# Shaping a nanobody against the ribosomal silencing factor RsfS

On RsfS, a ribosomal silencing factor from Bacteroidota, the nanobody studied here covers a largely hydrophobic surface made of several β-strands, a neighbouring helical stretch and the loops around them. Acidic side chains lie among and beside its aromatic and aliphatic ones.

Target sequence: MTKQVIPSTAKLRTIIVEALLDKKGCEVITLDLKKLNERPTDYFIIAHGESTTQVKALADNVEKEAVENGMKPLHVEGVKNSEWIIMDFADVMVHIFHREKRDFYQLEELWNDAKVAEHSDKPKKVKK

Starting nanobody sequence: QVQLVETGGGLVQAGGSLRLSCAASGNISRLYIMGWFRQAPGKQRELVAAISSAGNPNYADSVKGRFTISRDNTKGSVYLQMNSLKPEDTAVYYCAAMSYLVGESEFSYWGRGTQVTVSS

Backbone model:
């Protein structure tokens, strides 16, 4: 069949953010890294889940929606433990953390010169 | 791959200072995050400070204002200036590094550690 049109980076970012929100991803943000020196990619999209099961479900939905729109991830890492999953879409890297690992690493502080877009109005409270 | 070697540990009086150095060798071009962890006897290893290749640091609350991390991307070196040391800073300090490429989602490279002992 004909080659599917690869989505623009902007469209891909929208697909990913919506996929994260659809599965109740918490504190979904985008970091625009394009003006930083020695950056690993152009954008990070960061979210967390409250359990490793939710982290896995978030990653699965991002992959499903991206593939349905013509873009497979180049690499996916961290699925075995599902405490920090990285999905590499070349110009976009998706970071899906378990809540505790997000707090531990504070990835957004390490890239705090990046322009931030927030996509979630209120994170859900989690009962133990 | 990548080798990390720490130097600069030792014994120091409370209120004193030490400077730790970590030299990386091997394929150092993709070490996007480098940092320092520490582990005191009977405690879990904890992050002390990290710094991205863009030069942005973060710090554990317990060391903020007293410790300063820096790096030299060309040499693949990371440094930790530790001022106003307290006995509770006593630990083995480990240099660590992370690459986002080739399946490395956490700190993948670790030094052997250097002992820091702060006497009261």
């Amino acid at each position: 069949m004909t080659k599917q049109v690869i989505p623009s980076t902007a469209k891909l970012r929208t697909i990913i953010v919506e996929a994260l929100l659809d599965k109740k991803g918490c504190e979904v943000i985008t970091l625009d890294l394009k003006k930083l020196n020695e950056r690993p990619t152009d954008y990070f999209i960061i979210a967390h889940g409250e359990s490793t099961t939710q982290v896995k479900a978030l990653a699965d939905n991002v992959e499903k929606e991206a593939v349905e729109n013509g873009m497979k991830p180049l690499h996916v890492e961290g699925v075995k433990n599902s405490e920090w999953i990285i999905m590499d879409f070349a110009d976009v890297m998706v970071h899906i953390f378990h809540r505790e690992k997000r707090d531990f690493y504070q990835l957004e502080e390490l890239w705090n010169d990046a322009k931030v877009a927030e996509h979630s109005d209120k994170p859900k409270k989690v009962k133990k | 791959q990548v080798q990390l070697v720490e130097t600069g540990g030792g014994l120091v009086q409370a209120g004193g200072s030490l400077r730790l150095s970590c030299a990386a060798s091997g394929n150092i071009s993709r070490l996007y995050i480098m940092g320092w962890f520490r582990q005191a006897p009977g405690k879990q290893r904890e992050l002390v400070a990290a710094i991205s290749s863009a030069g942005n640091p973060n710090y554990a609350d317990s060391v903020k204002g007293r410790f300063t991390i820096s790096r030299d991307n060309t040499k693949g070196s990371v440094y930790l200036q530790m001022n106003s040391l307290k006995p509770e800073d006593t630990a083995v300090y480990y240099c660590a590094a992370m690459s986002y490429l080739v399946g490395e989602s956490e700190f993948s490279y670790w030094g052997r550690g250097t002992q820091v002992t702060v006497s009261s």

However plausible, all the structures and binding effects described here are computed, not measured. Residues are numbered sequentially along each chain, without an antibody numbering scheme.

Of the nanobody's three binding loops, CDR1 meets target P40 and L110, CDR2 gathers around target L110 and W111, and CDR3 lies across the strands and reaches target Y105. Framework residues F37 and L47 cover target F104. Each step edits the reference, meaning the best design so far, which at first is the starting nanobody.

## The borders of CDR2 and CDR3

In step 1, the A54T edit is predicted to be roughly neutral for binding. In CDR2, alanine rests against target W111, whereas threonine uses its hydroxyl to hydrogen-bond to target D113. Binder N56 also gains a bond to D113, binder N58 and V102 pick up contacts with target Q106 and H75 respectively, and binder E106 is no longer near the like charge of target E83. These additions bring no clear advantage, and the edit is not kept.

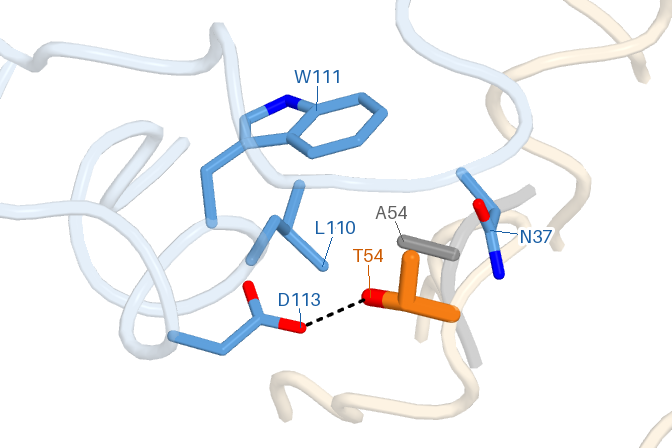
A54T beside target L110, W111 and D113, with the old side chain in gray, the new one in orange and target residues in blue. These views use one predicted model apiece and draw its polar contacts as dashes; a bond that most other predictions lack is treated as absent in the text.

Step 2 makes F107Y, and the variant's predicted affinity is far lower than that of the reference. The CDR3 phenylalanine lies against target Y105; with tyrosine, the nanobody cannot be placed reliably on the target. The only addition is a hydroxyl, which suggests that the site lacks either room or a bonding partner for it. Phenylalanine stays.

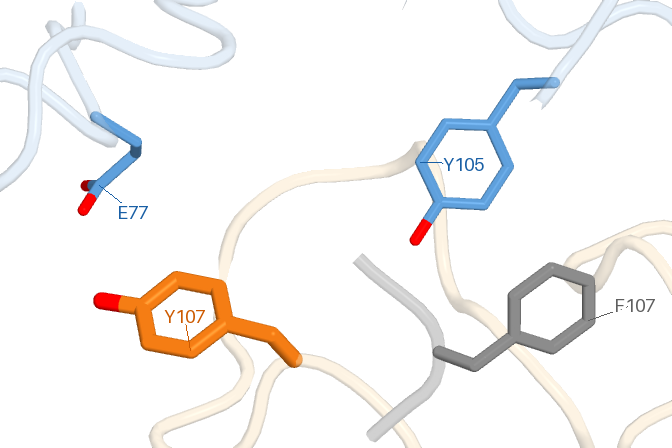
F107Y, superimposed on the earlier design's pose, with target E77 and Y105.

Step 3 puts G103Y on the binder, and modelled affinity about matches the reference. The CDR3 glycine only grazes target E77, while tyrosine settles against target H75. There appears to be room for a ring here but little reward for one, so glycine is retained.

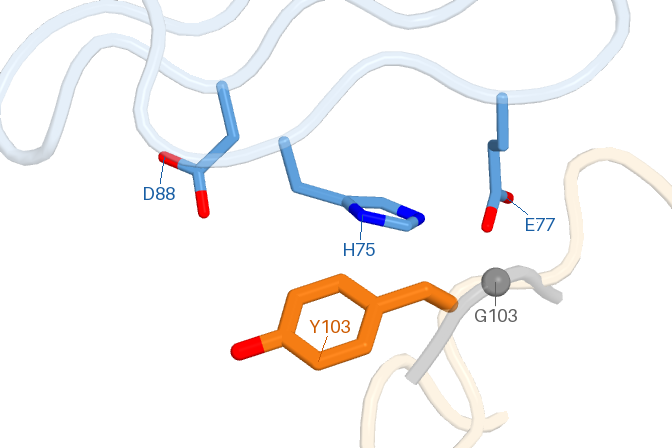
G103Y with target H75, E77 and D88.

## Around target P40 and L110

In step 4, the combination of Y32R, I33F and N56T is predicted to hurt binding severely. In the reference, CDR1 residues Y32 and I33 contact target P40 and L110 respectively, and CDR2 residue N56 both touches L110 and hydrogen-bonds to its backbone. The variant has no dependable bound arrangement and is discarded. Phenylalanine might crowd L110, or threonine might fall short of the backbone, but no single edit can be blamed.

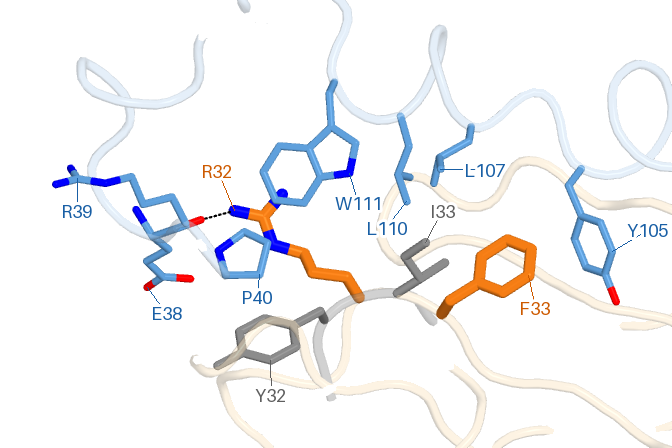
Y32R and I33F with target P40, L110 and W111.

Step 5 makes N56D alone, and computed affinity falls far below that of the reference. Aspartate has nearly the shape of asparagine, but lacks the amide that can donate a hydrogen bond to the backbone of target L110. It also brings negative charge near target E109 and D113. Either could explain why no convincing complex emerges, and asparagine remains.

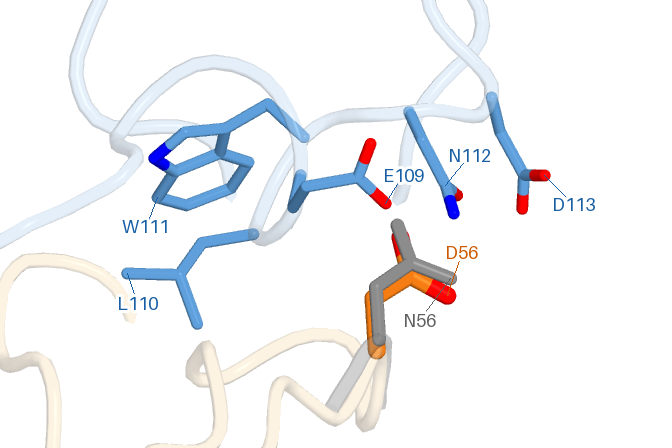
N56D, overlaid on the earlier design's pose, near target E109, L110 and D113.

Step 6 introduces Y32T, L101Y and G103V, and expected affinity drops sharply. Binder Y32 had rested on target P40, while L101 and G103 in CDR3 only brushed target M93 and E77 respectively. The variant's placement is uncertain, and it is set aside. Branched valine could restrict a loop that glycine leaves flexible, although step 3 shows that glycine is not essential there. The cause remains unresolved.

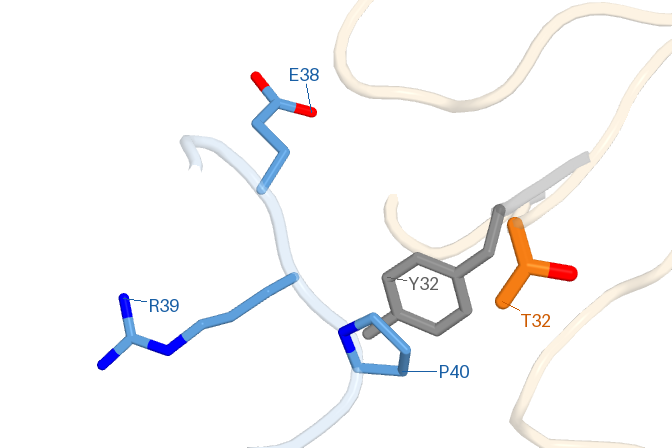
Y32T, placed on the earlier design's pose, beside target E38, R39 and P40.

In step 7, the N56K edit greatly weakens predicted binding and is not kept. No reliable model of the complex is obtained, even though lysine might seem suited to the nearby target acids. Since both charges fare badly, the likelier requirement is a compact, neutral amide that fits against target L110 and bonds to its backbone.

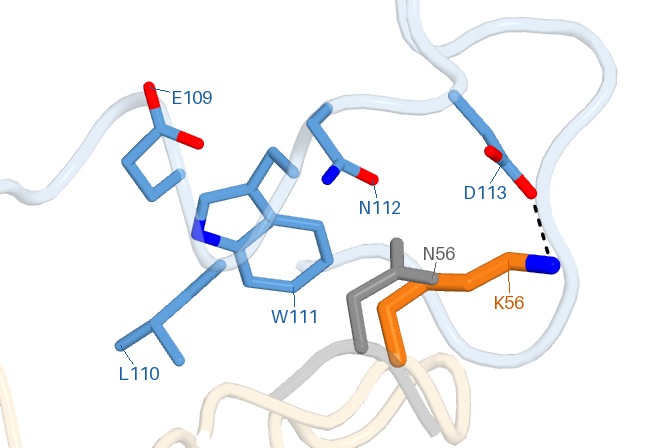
N56K among target E109, L110 and D113.

Step 8 combines S52D, S53D and Y100D, giving a much lower modelled affinity than the reference. The two CDR2 serines had hydrogen-bonded to the backbones of target L110 and E38 respectively, while binder Y100 lay among target P40, F44, I86, M93 and H95. The variant finds no well-defined position and is dropped. Burying a carboxylate in that mostly nonpolar patch is probably costly, though the serine edits may contribute as well.

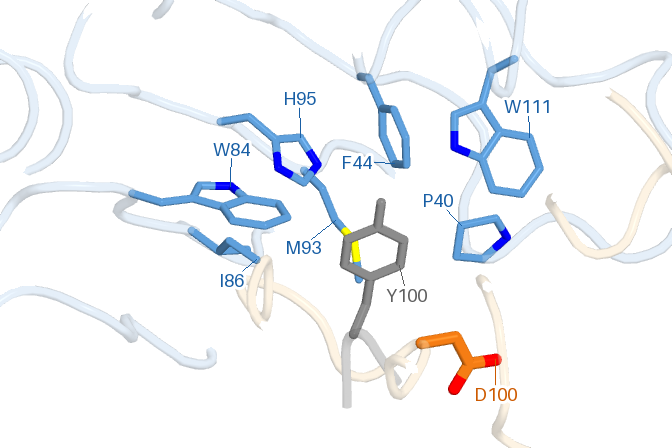
Y100D, laid over the earlier design's pose, with target P40, F44, I86, M93 and H95.

Step 9 places N58G on the binder, and predicted affinity decreases steeply. This CDR2 asparagine hydrogen-bonds to the backbone of target Y105 and leans on target L110. Glycine removes the side chain and may loosen the local backbone, which plausibly explains why the binding geometry becomes uncertain. The reference is still the starting design.

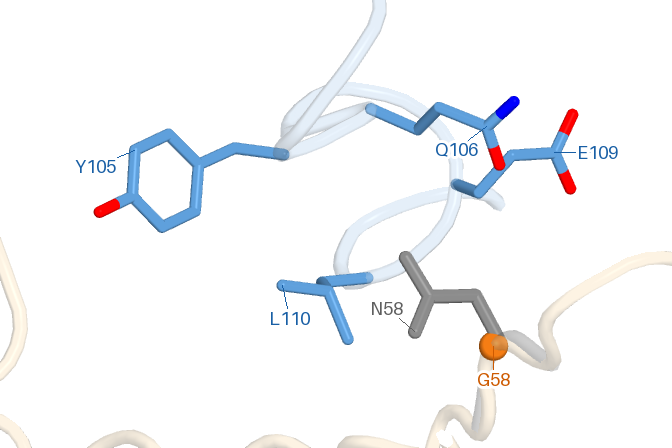
N58G, set on the earlier design's pose, near target Y105, Q106 and L110.

## CDR3 on the target's strands

In step 10, the edits Y100F, L101R and S105P together are predicted to help binding. Binder F100 keeps the tyrosine's contacts and adds target W111. Where serine contacted target I86, proline also lies against E77, G78 and W84. Arginine trades the leucine's glancing contact with target M93 for equally light ones with H75 and E77, and binder N56 gains a hydrogen bond to target D113.

Removing the tyrosine hydroxyl may suit the nonpolar patch, and proline may stiffen CDR3 while covering more of the strands. The contributions cannot be separated, and all three edits pass into the new reference.

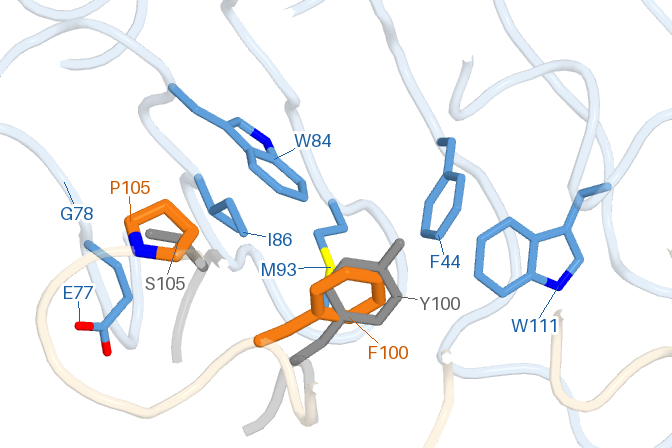
Y100F and S105P with target F44, E77, G78, W84, I86 and W111.

## CDR1 and the edge of the interface

Step 11 makes R30T, and the variant's computed affinity is higher than that of the reference. Neither arginine nor threonine holds a lasting contact with the target from this CDR1 position, so the contacts do not explain the gain. The edit is carried forward.

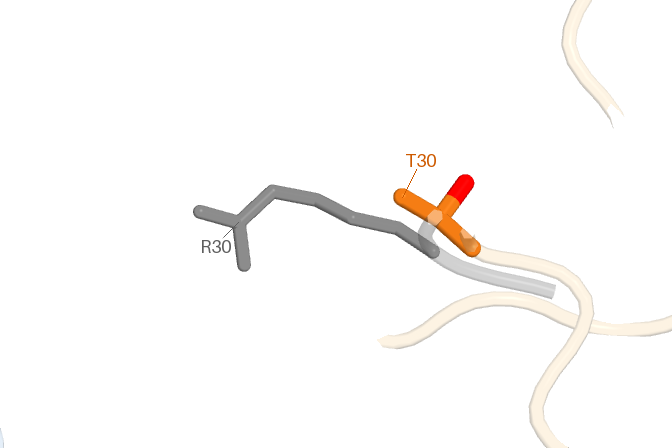
R30T, with no target residue near enough to be drawn.

Step 12 adds Y32D, and predicted affinity increases greatly. In the reference, the tyrosine presses against target P40 and W111. Aspartate only skims them, and binder S53 loses its hydrogen bond to the backbone of target E38. These losses offer no direct explanation for the improvement. One possibility is that a smaller side chain lets the neighbouring loops seat better, although charge could also matter. This variant becomes the reference.

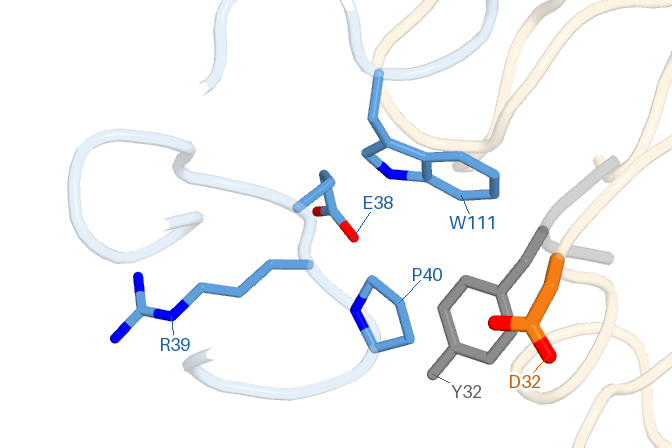
Y32D beside target E38, R39, P40 and W111.

## Around target Y105 and the neighbouring loops

In step 13, the E106Y edit hurts modelled binding. The CDR3 glutamate makes only marginal contact with target Y105, and tyrosine does little more, brushing target W84 and Y105. The edit may exchange a well-solvated charge for a ring with no snug site, but such light contacts leave the reason unclear. Glutamate is retained.

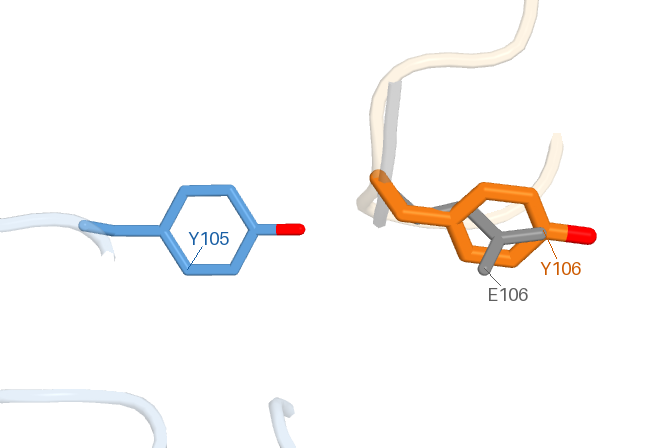
E106Y next to target Y105.

Step 14 combines D32A, N58G and F107I, and expected affinity is far below that of the reference. Before editing, binder D32 lightly touches target P40 and W111, binder N58 hydrogen-bonds to target Q106, and binder F107 rests on target Y105. The variant cannot be positioned with confidence and is rejected. N58G was damaging alone in step 9 and may be sufficient here, although losing the aromatic ring or the aspartate could add to the cost.

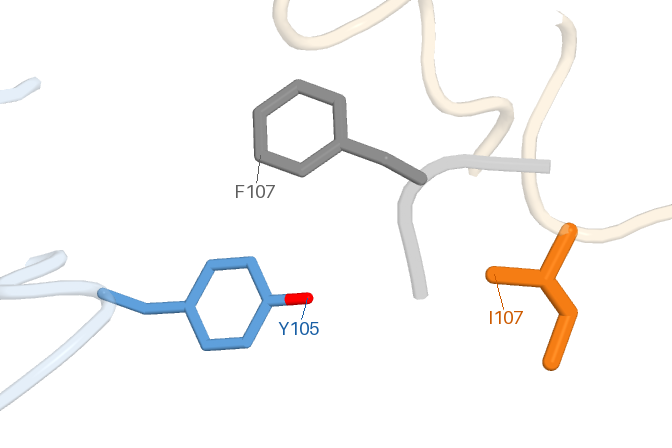
F107I, superimposed on the earlier design's pose, with target Y105.

Step 15 puts D32R, A50T and N58K on the binder, and predicted affinity falls heavily. Binder D32 and A50 had only slight contacts, the first with target P40 and W111 and the second with L110, while N58 bonded to target Q106. No trustworthy complex results, and the reference stands. Arginine might be repelled by target R39, threonine might crowd L110, and lysine might not reproduce the amide's bond, but this step isolates none of these effects.

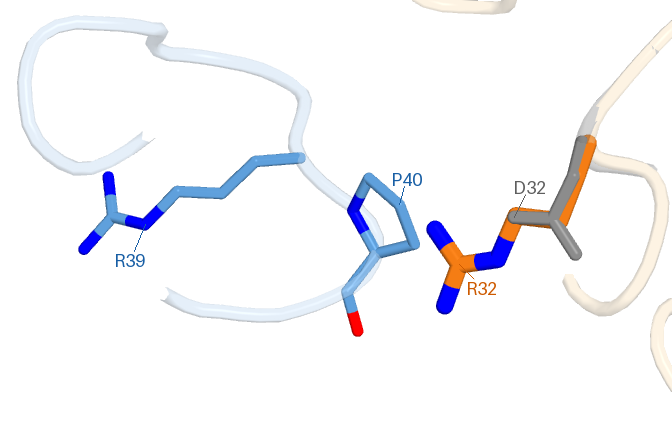
D32R, overlaid on the earlier design's pose, beside target R39 and P40.

## The interface as a whole

The best design overall comes from step 12. It carries R30T, Y32D, Y100F, L101R and S105P, and is predicted to bind far better than the starting nanobody, with a confidently modelled interface.

Final nanobody sequence: QVQLVETGGGLVQAGGSLRLSCAASGNISTLDIMGWFRQAPGKQRELVAAISSAGNPNYADSVKGRFTISRDNTKGSVYLQMNSLKPEDTAVYYCAAMSFRVGEPEFSYWGRGTQVTVSS

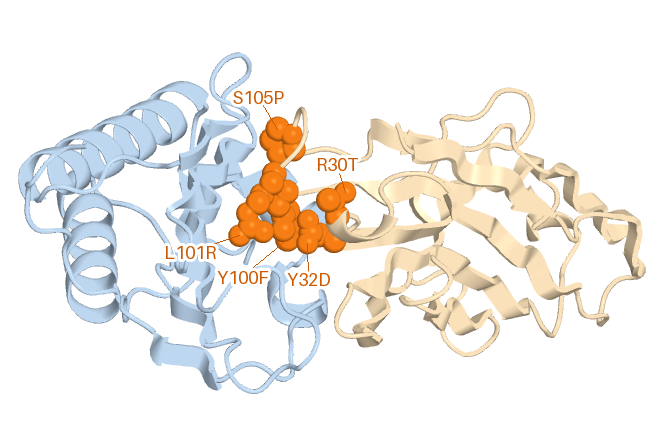
The whole final complex, with the target in pale blue, the binder in pale orange and side chains that differ from the start as orange spheres.

The predictions favor nonpolar side chains over the target's strands. Binder F100 is central, contacting target P40, F44, W84, I86, M93, H95, L107 and W111, with binder M98 and P105 also covering W84. Alongside them, binder R101 forms a salt bridge with target D88 and a hydrogen bond to the P40 backbone in the final model, though neither appeared when it was introduced.

Along the helical stretch, the favored binder sets hydrophobic F37 and L47 against target F104, phenylalanine at position 107 against target Y105, and I33 against target L110 and W111. CDR2 supplies compact, neutral hydrogen-bonding groups: S52 and N56 bond to the backbone of target L110, N56 also to target D113, and N58 to target Q106. In CDR1, the predictions prefer threonine at 30 and aspartate at 32, despite little or no contact.

They argue against a charge at binder position 56, glycine at 58, and tyrosine at 106 or 107. Less certainly, because the edits came together, they also disfavor aspartates at 52, 53 and 100.